Mutating a minibinder against peptide deformylase

The target is peptide deformylase from Bacteroidota: MALPVVVYGHPVLRKMSDEIDENYEGLEQLIEAMWETMYDSDGIGLAAPQIGKNIRLIVIDGDPLSDEFPELEGFKRVLINPIITEHGEDQCIESEGCLSLPGIREEVKRPKKITVEYENENFELVEEELDGFAARVVQHEYDHVEGKLFIDHLSPLKKRLLKGKLNAISKGKVDVRYRIKTA

The starting binder is: QFNSKEDEERLERLFDIYEEYGEEGREEEFSQQVKEDFTYEQAVRLYRILLQYGNEEALELMDEVIEEMEAEQ

Every structure and every change in binding described here is a computational prediction, and none is an experimental observation.

Step 1. What happens when the starting binder, which serves as the first template, has alanine in place of Glu12 and arginine in place of Phe15, both in helix 1?

Result: Predicted affinity decreases, and the template is kept. The mutations remove an acid and trade an aromatic ring for a positive charge. Neither the template nor the variant can be placed reliably on the target, so contacts cannot explain the loss.

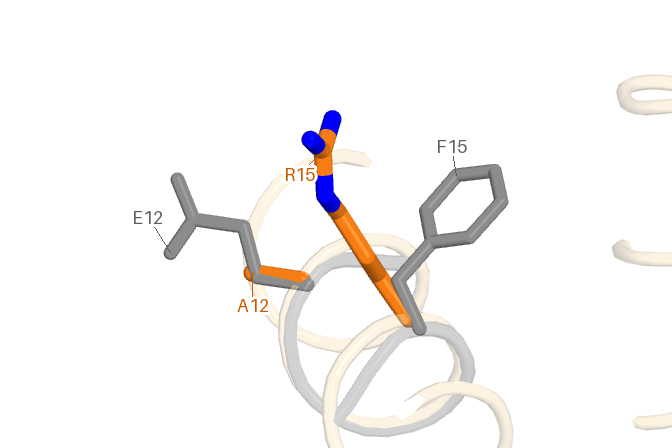
Arginine in place of Phe15 and alanine in place of Glu12, with old side chains gray and new ones orange; target residues are blue in close-ups, though none is near enough to appear here. In every panel, a dashed line is a polar contact in that particular model; the discussion ignores those that don't recur across predictions.

Step 2. What is the effect of leucine in place of Phe15 and tyrosine in place of Glu19, a turn apart on the binder's helix 1?

Result: Predicted affinity is essentially unchanged, and the pair is not adopted. Position 15 stays hydrophobic while position 19 exchanges its charge for a ring. With no dependable pose, it is unclear whether the mutations are both neutral or offset each other.

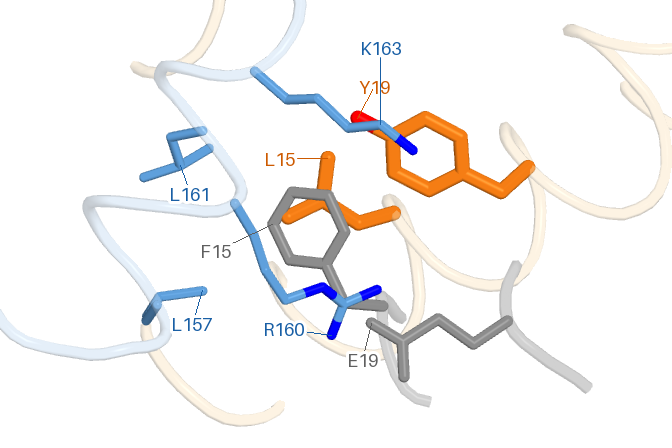
Leucine in place of Phe15 and tyrosine in place of Glu19, with target Leu157, Arg160, Leu161 and Lys163.

Step 3. How does the binder fare with valine in place of Ala43 and phenylalanine in place of Tyr53, in helix 3?

Result: The pair is predicted to diminish binding and is dropped. Valine adds branched bulk that helices accept less readily than alanine, and phenylalanine lacks tyrosine's hydroxyl. Either could matter, but the binding mode is unresolved.

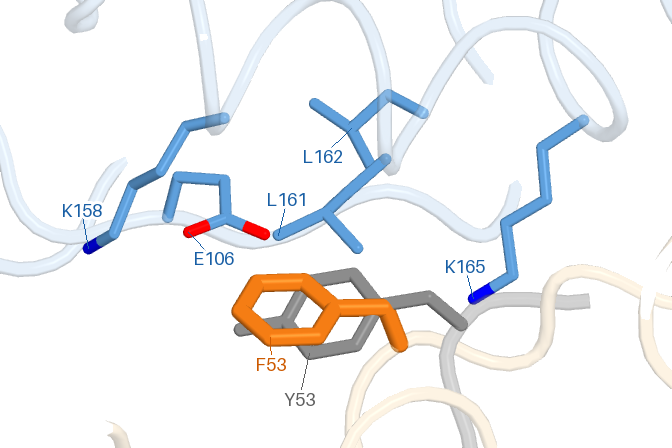
Phenylalanine in place of Tyr53, with target Glu106, Lys158, Leu161, Leu162 and Lys165.

Step 4. What if phenylalanine in place of Tyr53 comes with alanine in place of Ile49, in the same binder helix?

Result: Predicted affinity decreases, so the template stands. Alanine removes most of a hydrophobic side chain, which might loosen local packing, though no trustworthy complex is available to support that inference.

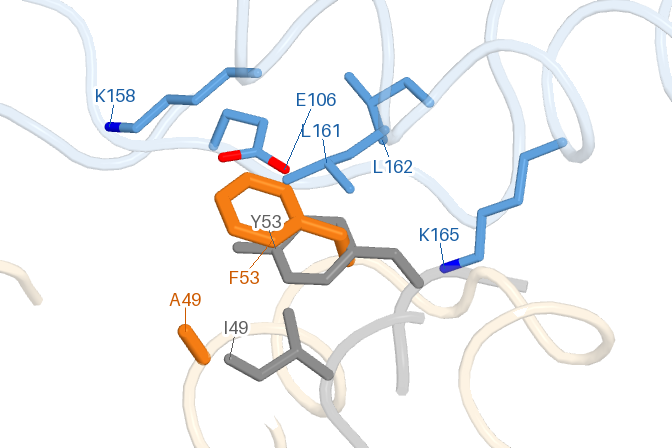
Phenylalanine in place of Tyr53 and alanine in place of Ile49, with target residues including Glu106, Leu161 and Leu162.

Step 5. What follows from arginine in place of Glu8 in the binder's helix 1, together with phenylalanine in place of Tyr53?

Result: These mutations are predicted to diminish binding and are discarded. Position 8 reverses its charge, and the pose remains uncertain. Phe53 is common to this step and the previous two, but it always has a partner, so its own effect is unknown.

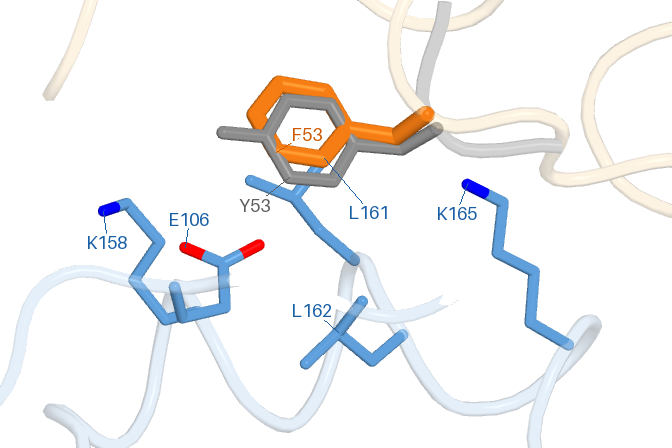
Phenylalanine in place of Tyr53, shown with target Glu106, Lys158, Leu161, Leu162 and Lys165.

Step 6. How does binding respond to phenylalanine in place of Leu50 and valine in place of Tyr53, in the binder's helix 3?

Result: There is a decrease in predicted affinity, and neither mutation is kept. In effect, an aromatic ring moves one turn back along the helix, leaving a short, branched side chain at 53. The docking is too uncertain to say what this costs at the interface.

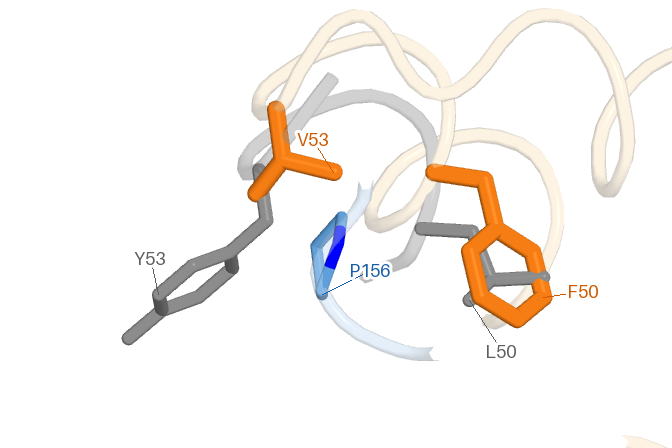
Valine in place of Tyr53 and phenylalanine in place of Leu50, with target Pro156 and the old binder overlaid on the new pose.

Step 7. What happens with tryptophan in place of both Phe2 and Asn55 in the binder's loops, plus tyrosine in place of Phe15 and aspartate in place of Glu19 in helix 1?

Result: The set is predicted to diminish binding and is left behind. Adding aromatic bulk while shortening an acid yields no well-defined complex, and the four effects cannot be separated.

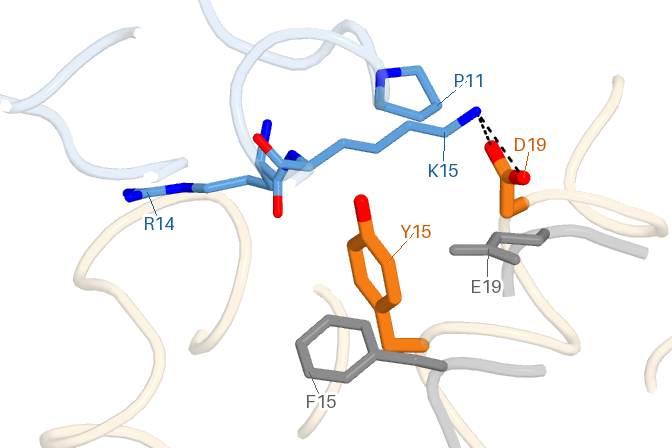
Tyrosine in place of Phe15 and aspartate in place of Glu19, with target Pro11, Arg14 and Lys15 and the old binder overlaid on the new pose.

Step 8. What does aspartate in place of the binder's loop residue Asn55 do alone?

Result: Predicted affinity decreases, and Asn55 stays. Aspartate has nearly the same shape as asparagine, but it is charged and its side chain cannot donate a hydrogen bond. Without a settled pose, it is unclear which difference matters in this template.

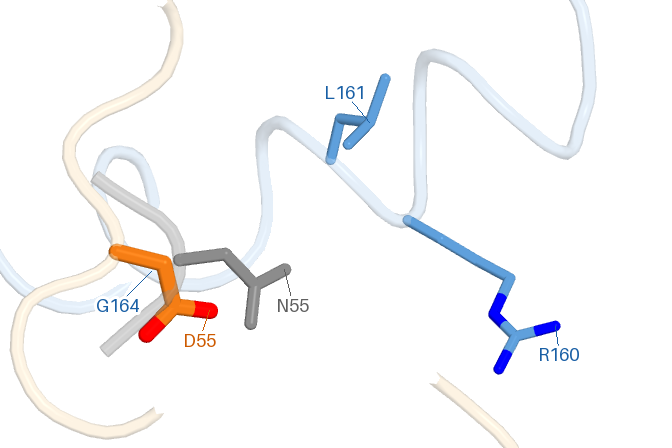
Aspartate in place of Asn55, with target Arg160, Leu161 and Gly164.

Step 9. What about phenylalanine in place of Leu11 and asparagine in place of Phe15, on one face of the binder's helix 1?

Result: This combination is predicted to diminish binding, leaving the template as it is. A small polar amide at 15 and a bulkier neighbor at 11 may disrupt a hydrophobic patch, although there are no reliable contacts to confirm it.

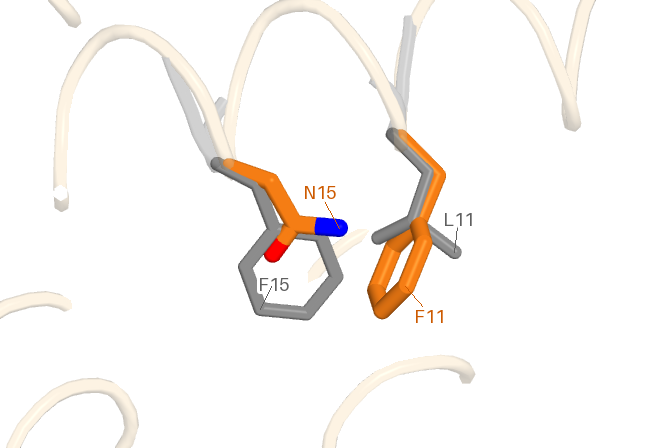
Asparagine in place of Phe15 and phenylalanine in place of Leu11, with the old binder overlaid on the new pose and no target residue in range.

Step 10. What is the effect of glutamate in place of Asp16, in the binder's helix 1?

Result: Predicted affinity increases, and the variant becomes the template. The binder now has a defined pose, in which its Leu11 and Phe15 rest against Leu157 and Leu161 on a target helix. Glu16 itself, one methylene longer than aspartate, makes no persistent contact with the target, so its own contacts do not explain the gain.

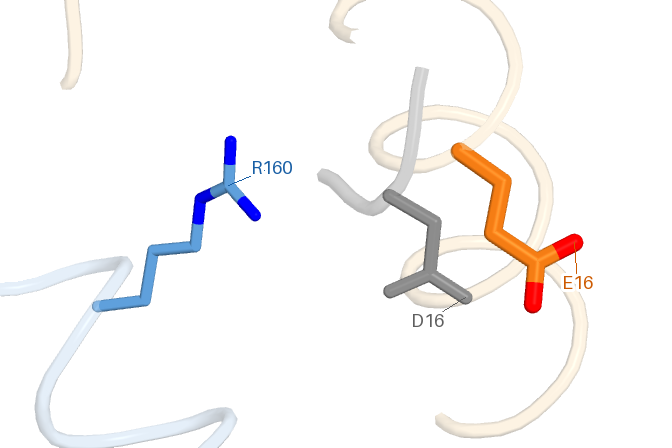
Glutamate in place of Asp16, with target Arg160.

Step 11. How does the binder fare with methionine in place of Leu11 and alanine in place of Phe15 in helix 1, glutamate in place of loop residue Gly54, and arginine in place of Glu57 in helix 4?

Result: Predicted affinity decreases sharply, and all four are rejected. In the template, Leu11 and Phe15 cover target Leu157 and Leu161, Gly54 grazes target Gly164 and Lys165, and Glu57 forms a salt bridge with target Arg160. The variant loses its defined pose. Alanine probably leaves the leucines poorly covered, and Arg57 would set one positive charge against another, but no single mutation can be blamed.

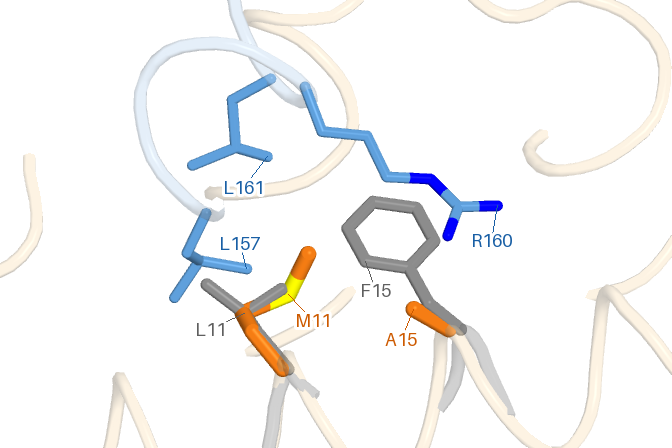
Alanine in place of Phe15 and methionine in place of Leu11, overlaid on the template's pose with target Leu157, Arg160 and Leu161.

Step 12. What happens with phenylalanine in place of both Asn3, in the binder's N-terminal loop, and Tyr53?

Result: The pair is predicted to diminish binding and is not carried forward. Asn3 has no lasting target contact, whereas Tyr53 hydrogen-bonds to target Glu106 and lies against target Leu161 and Leu162. The variant cannot be positioned with confidence. The hydroxyl may help hold this particular pose, but its removal is not tested alone.

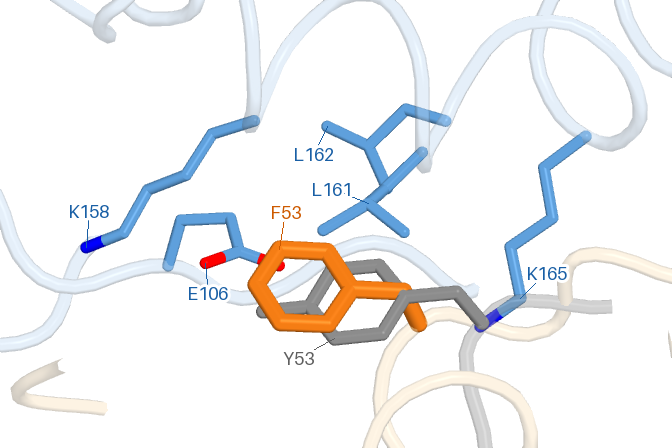
Phenylalanine in place of Tyr53, alongside target Glu106, Lys158, Leu161, Leu162 and Lys165.

Step 13. What if the binder has phenylalanine in place of Asn3, asparagine in place of Glu12, leucine in place of Phe15 and aspartate in place of Glu16?

Result: Together they are predicted to boost binding, giving a new template with the original Asp16 restored. The pose shifts. Phe3 settles against target Leu157, Lys158 and Leu161, taking over surface that binder Phe2 leaves as it moves to target Ile93. Position 12 trades packing on target Leu157 for a hydrogen bond to target Arg160, and Asp16 makes a salt bridge to that arginine, which Glu16 did not. Leu15 keeps the old ring's contacts with target Arg160 and Leu161, but not Leu157.

Elsewhere, the backbone of binder Gln1 gains a hydrogen bond to target Lys158, and binder Asn55 loses one to the backbone of target Arg160. The gain plausibly comes from covering the leucines while giving the arginine more polar partners, though the credit belongs to the set.

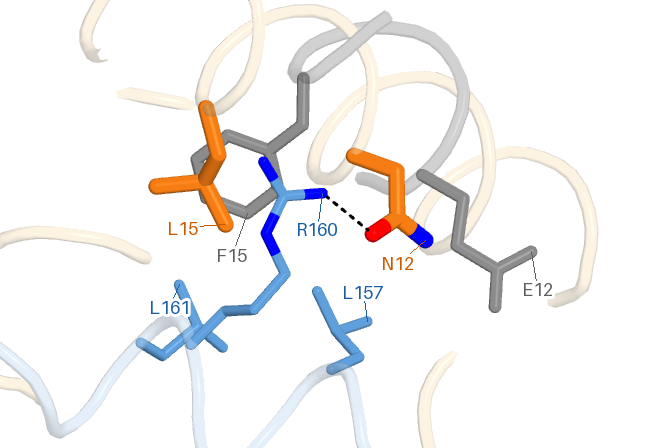
Leucine in place of Phe15 and asparagine in place of Glu12, with target Leu157, Arg160 and Leu161.

Step 14. How does binding respond to asparagine in place of Asp16 and leucine in place of Glu19, in the binder's helix 1?

Result: A large decrease in predicted affinity follows, and the template is retained. Both acids form salt bridges with target Arg160. Asn16 offers it only a neutral hydrogen bond, and Leu19 has no stable target contact. New packing between binder Tyr53 and target Lys158 does not compensate. Charge pairing with the arginine thus appears important, although each acid's share is unknown.

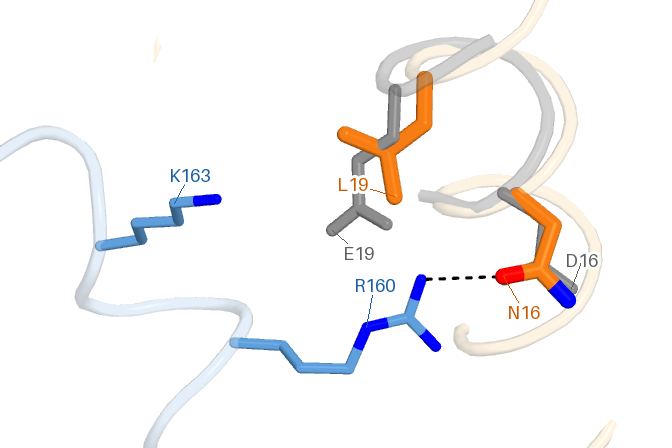
Asparagine in place of Asp16 and leucine in place of Glu19, with target Arg160 and Lys163.

Step 15. What do phenylalanine in place of Tyr53 and aspartate in place of Asn55 do in the current template?

Result: Predicted affinity increases, and both join the template. Tyr53 here contacts target Leu161 and Leu162 without its earlier hydrogen bond to target Glu106, so the hydroxyl may have become dispensable. Phe53 keeps both leucine contacts and also meets target Glu106 and Lys158. Asp55 sits against target Gly164, which Asn55 only brushes, and its charge may suit this lysine-rich stretch.

Both mutations appear in earlier variants with lower predicted affinity, Asp55 even on its own. The shifted pose or their pairing could account for the difference.

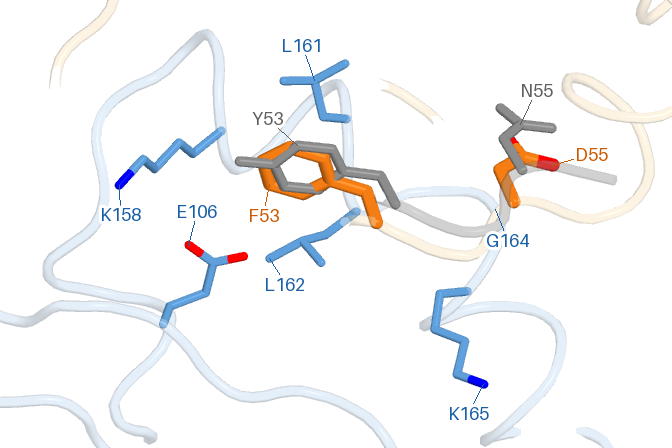
Phenylalanine in place of Tyr53 and aspartate in place of Asn55, with target Glu106, Lys158, Leu161, Leu162, Gly164 and Lys165.

Step 16. What follows from histidine in place of Phe2 and proline in place of Glu24, both in binder loops?

Result: The two are predicted to boost binding and enter the template. Neither position holds a consistent target contact before or after, and binder Gln1 loses a backbone hydrogen bond to target Glu107, so the contacts leave the gain unexplained. Proline might stiffen its loop, and histidine might tolerate solvent better than phenylalanine.

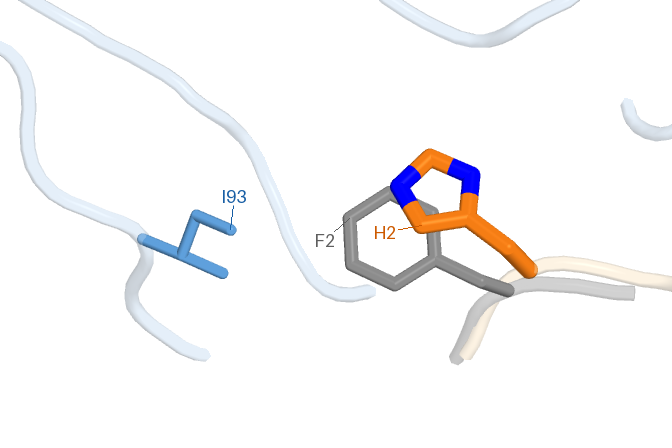
Histidine in place of Phe2, with target Ile93.

Step 17. What is the effect of methionine in place of Phe53 and arginine in place of Gly54, where the binder's helix 3 runs into a loop?

Result: The pair is predicted to diminish binding greatly and is set aside. In the template, Phe53 presses against target Leu161 and Leu162, and Gly54 just reaches target Lys165. The variant has no dependable pose. Flexible methionine may fill the ring's space poorly, while arginine could restrict the turn or repel the target lysine.

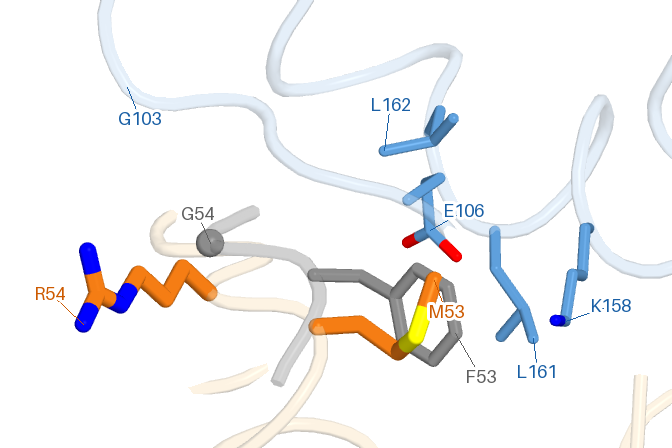
Methionine in place of Phe53 and arginine in place of Gly54, overlaid on the template's pose with target Gly103, Glu106, Lys158, Leu161 and Leu162.

Step 18. How does the binder fare with asparagine in place of Arg10 in helix 1 and methionine in place of Leu46 in helix 3?

Result: Predicted affinity stays about level, and the template is kept. Neither the old nor the new side chains engage the target steadily, which fits the lack of an effect.

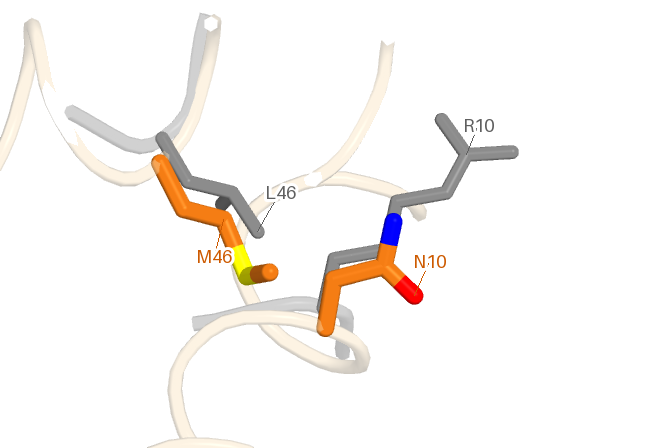
Asparagine in place of Arg10 and methionine in place of Leu46, with no target residue near enough to show.

The best design overall is the template from step 16, which has a confidently modelled interface and far higher predicted affinity than the start. Its new residues are His2, Phe3, Asn12, Leu15, Pro24, Phe53 and Asp55.

Its sequence is: QHFSKEDEERLNRLLDIYEEYGEPGREEEFSQQVKEDFTYEQAVRLYRILLQFGDEEALELMDEVIEEMEAEQ

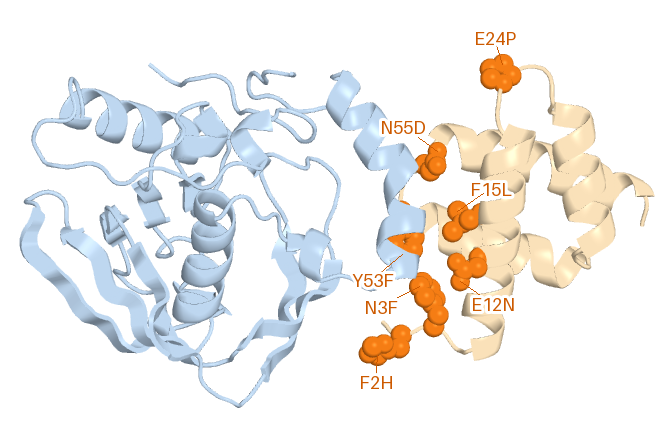
The whole final complex, with the target pale blue, the binder pale orange and side chains that differ from the start as orange spheres.

Against this target, the predictions favor a binder that covers a helical patch of leucines and pairs charges with the arginine beside it. Hydrophobic side chains at binder positions 3, 11, 15 and 53, here phenylalanine, leucine, leucine and phenylalanine, together cover target Leu157, Leu161 and Leu162. Acids at binder positions 16 and 19, with a hydrogen-bonding asparagine at 12, hold target Arg160. Around the edge, binder Gln1 hydrogen-bonds to target Lys158 and touches target Glu107, binder Glu8 lies against target Leu157, and binder Asp55 meets target Gly164.

The changes to avoid are those in the largest predicted losses, each seen only in combination: neutralizing both acids at binder positions 16 and 19, shrinking position 15 to alanine while reversing the charge at 57, and giving up the ring at 53. Replacing binder Gly54 with a large charged residue also features in two of those losses, so glycine is the safer choice. The preference for Phe53 and Asp55 emerges only when they are paired and the rest of this modelled interface is in place.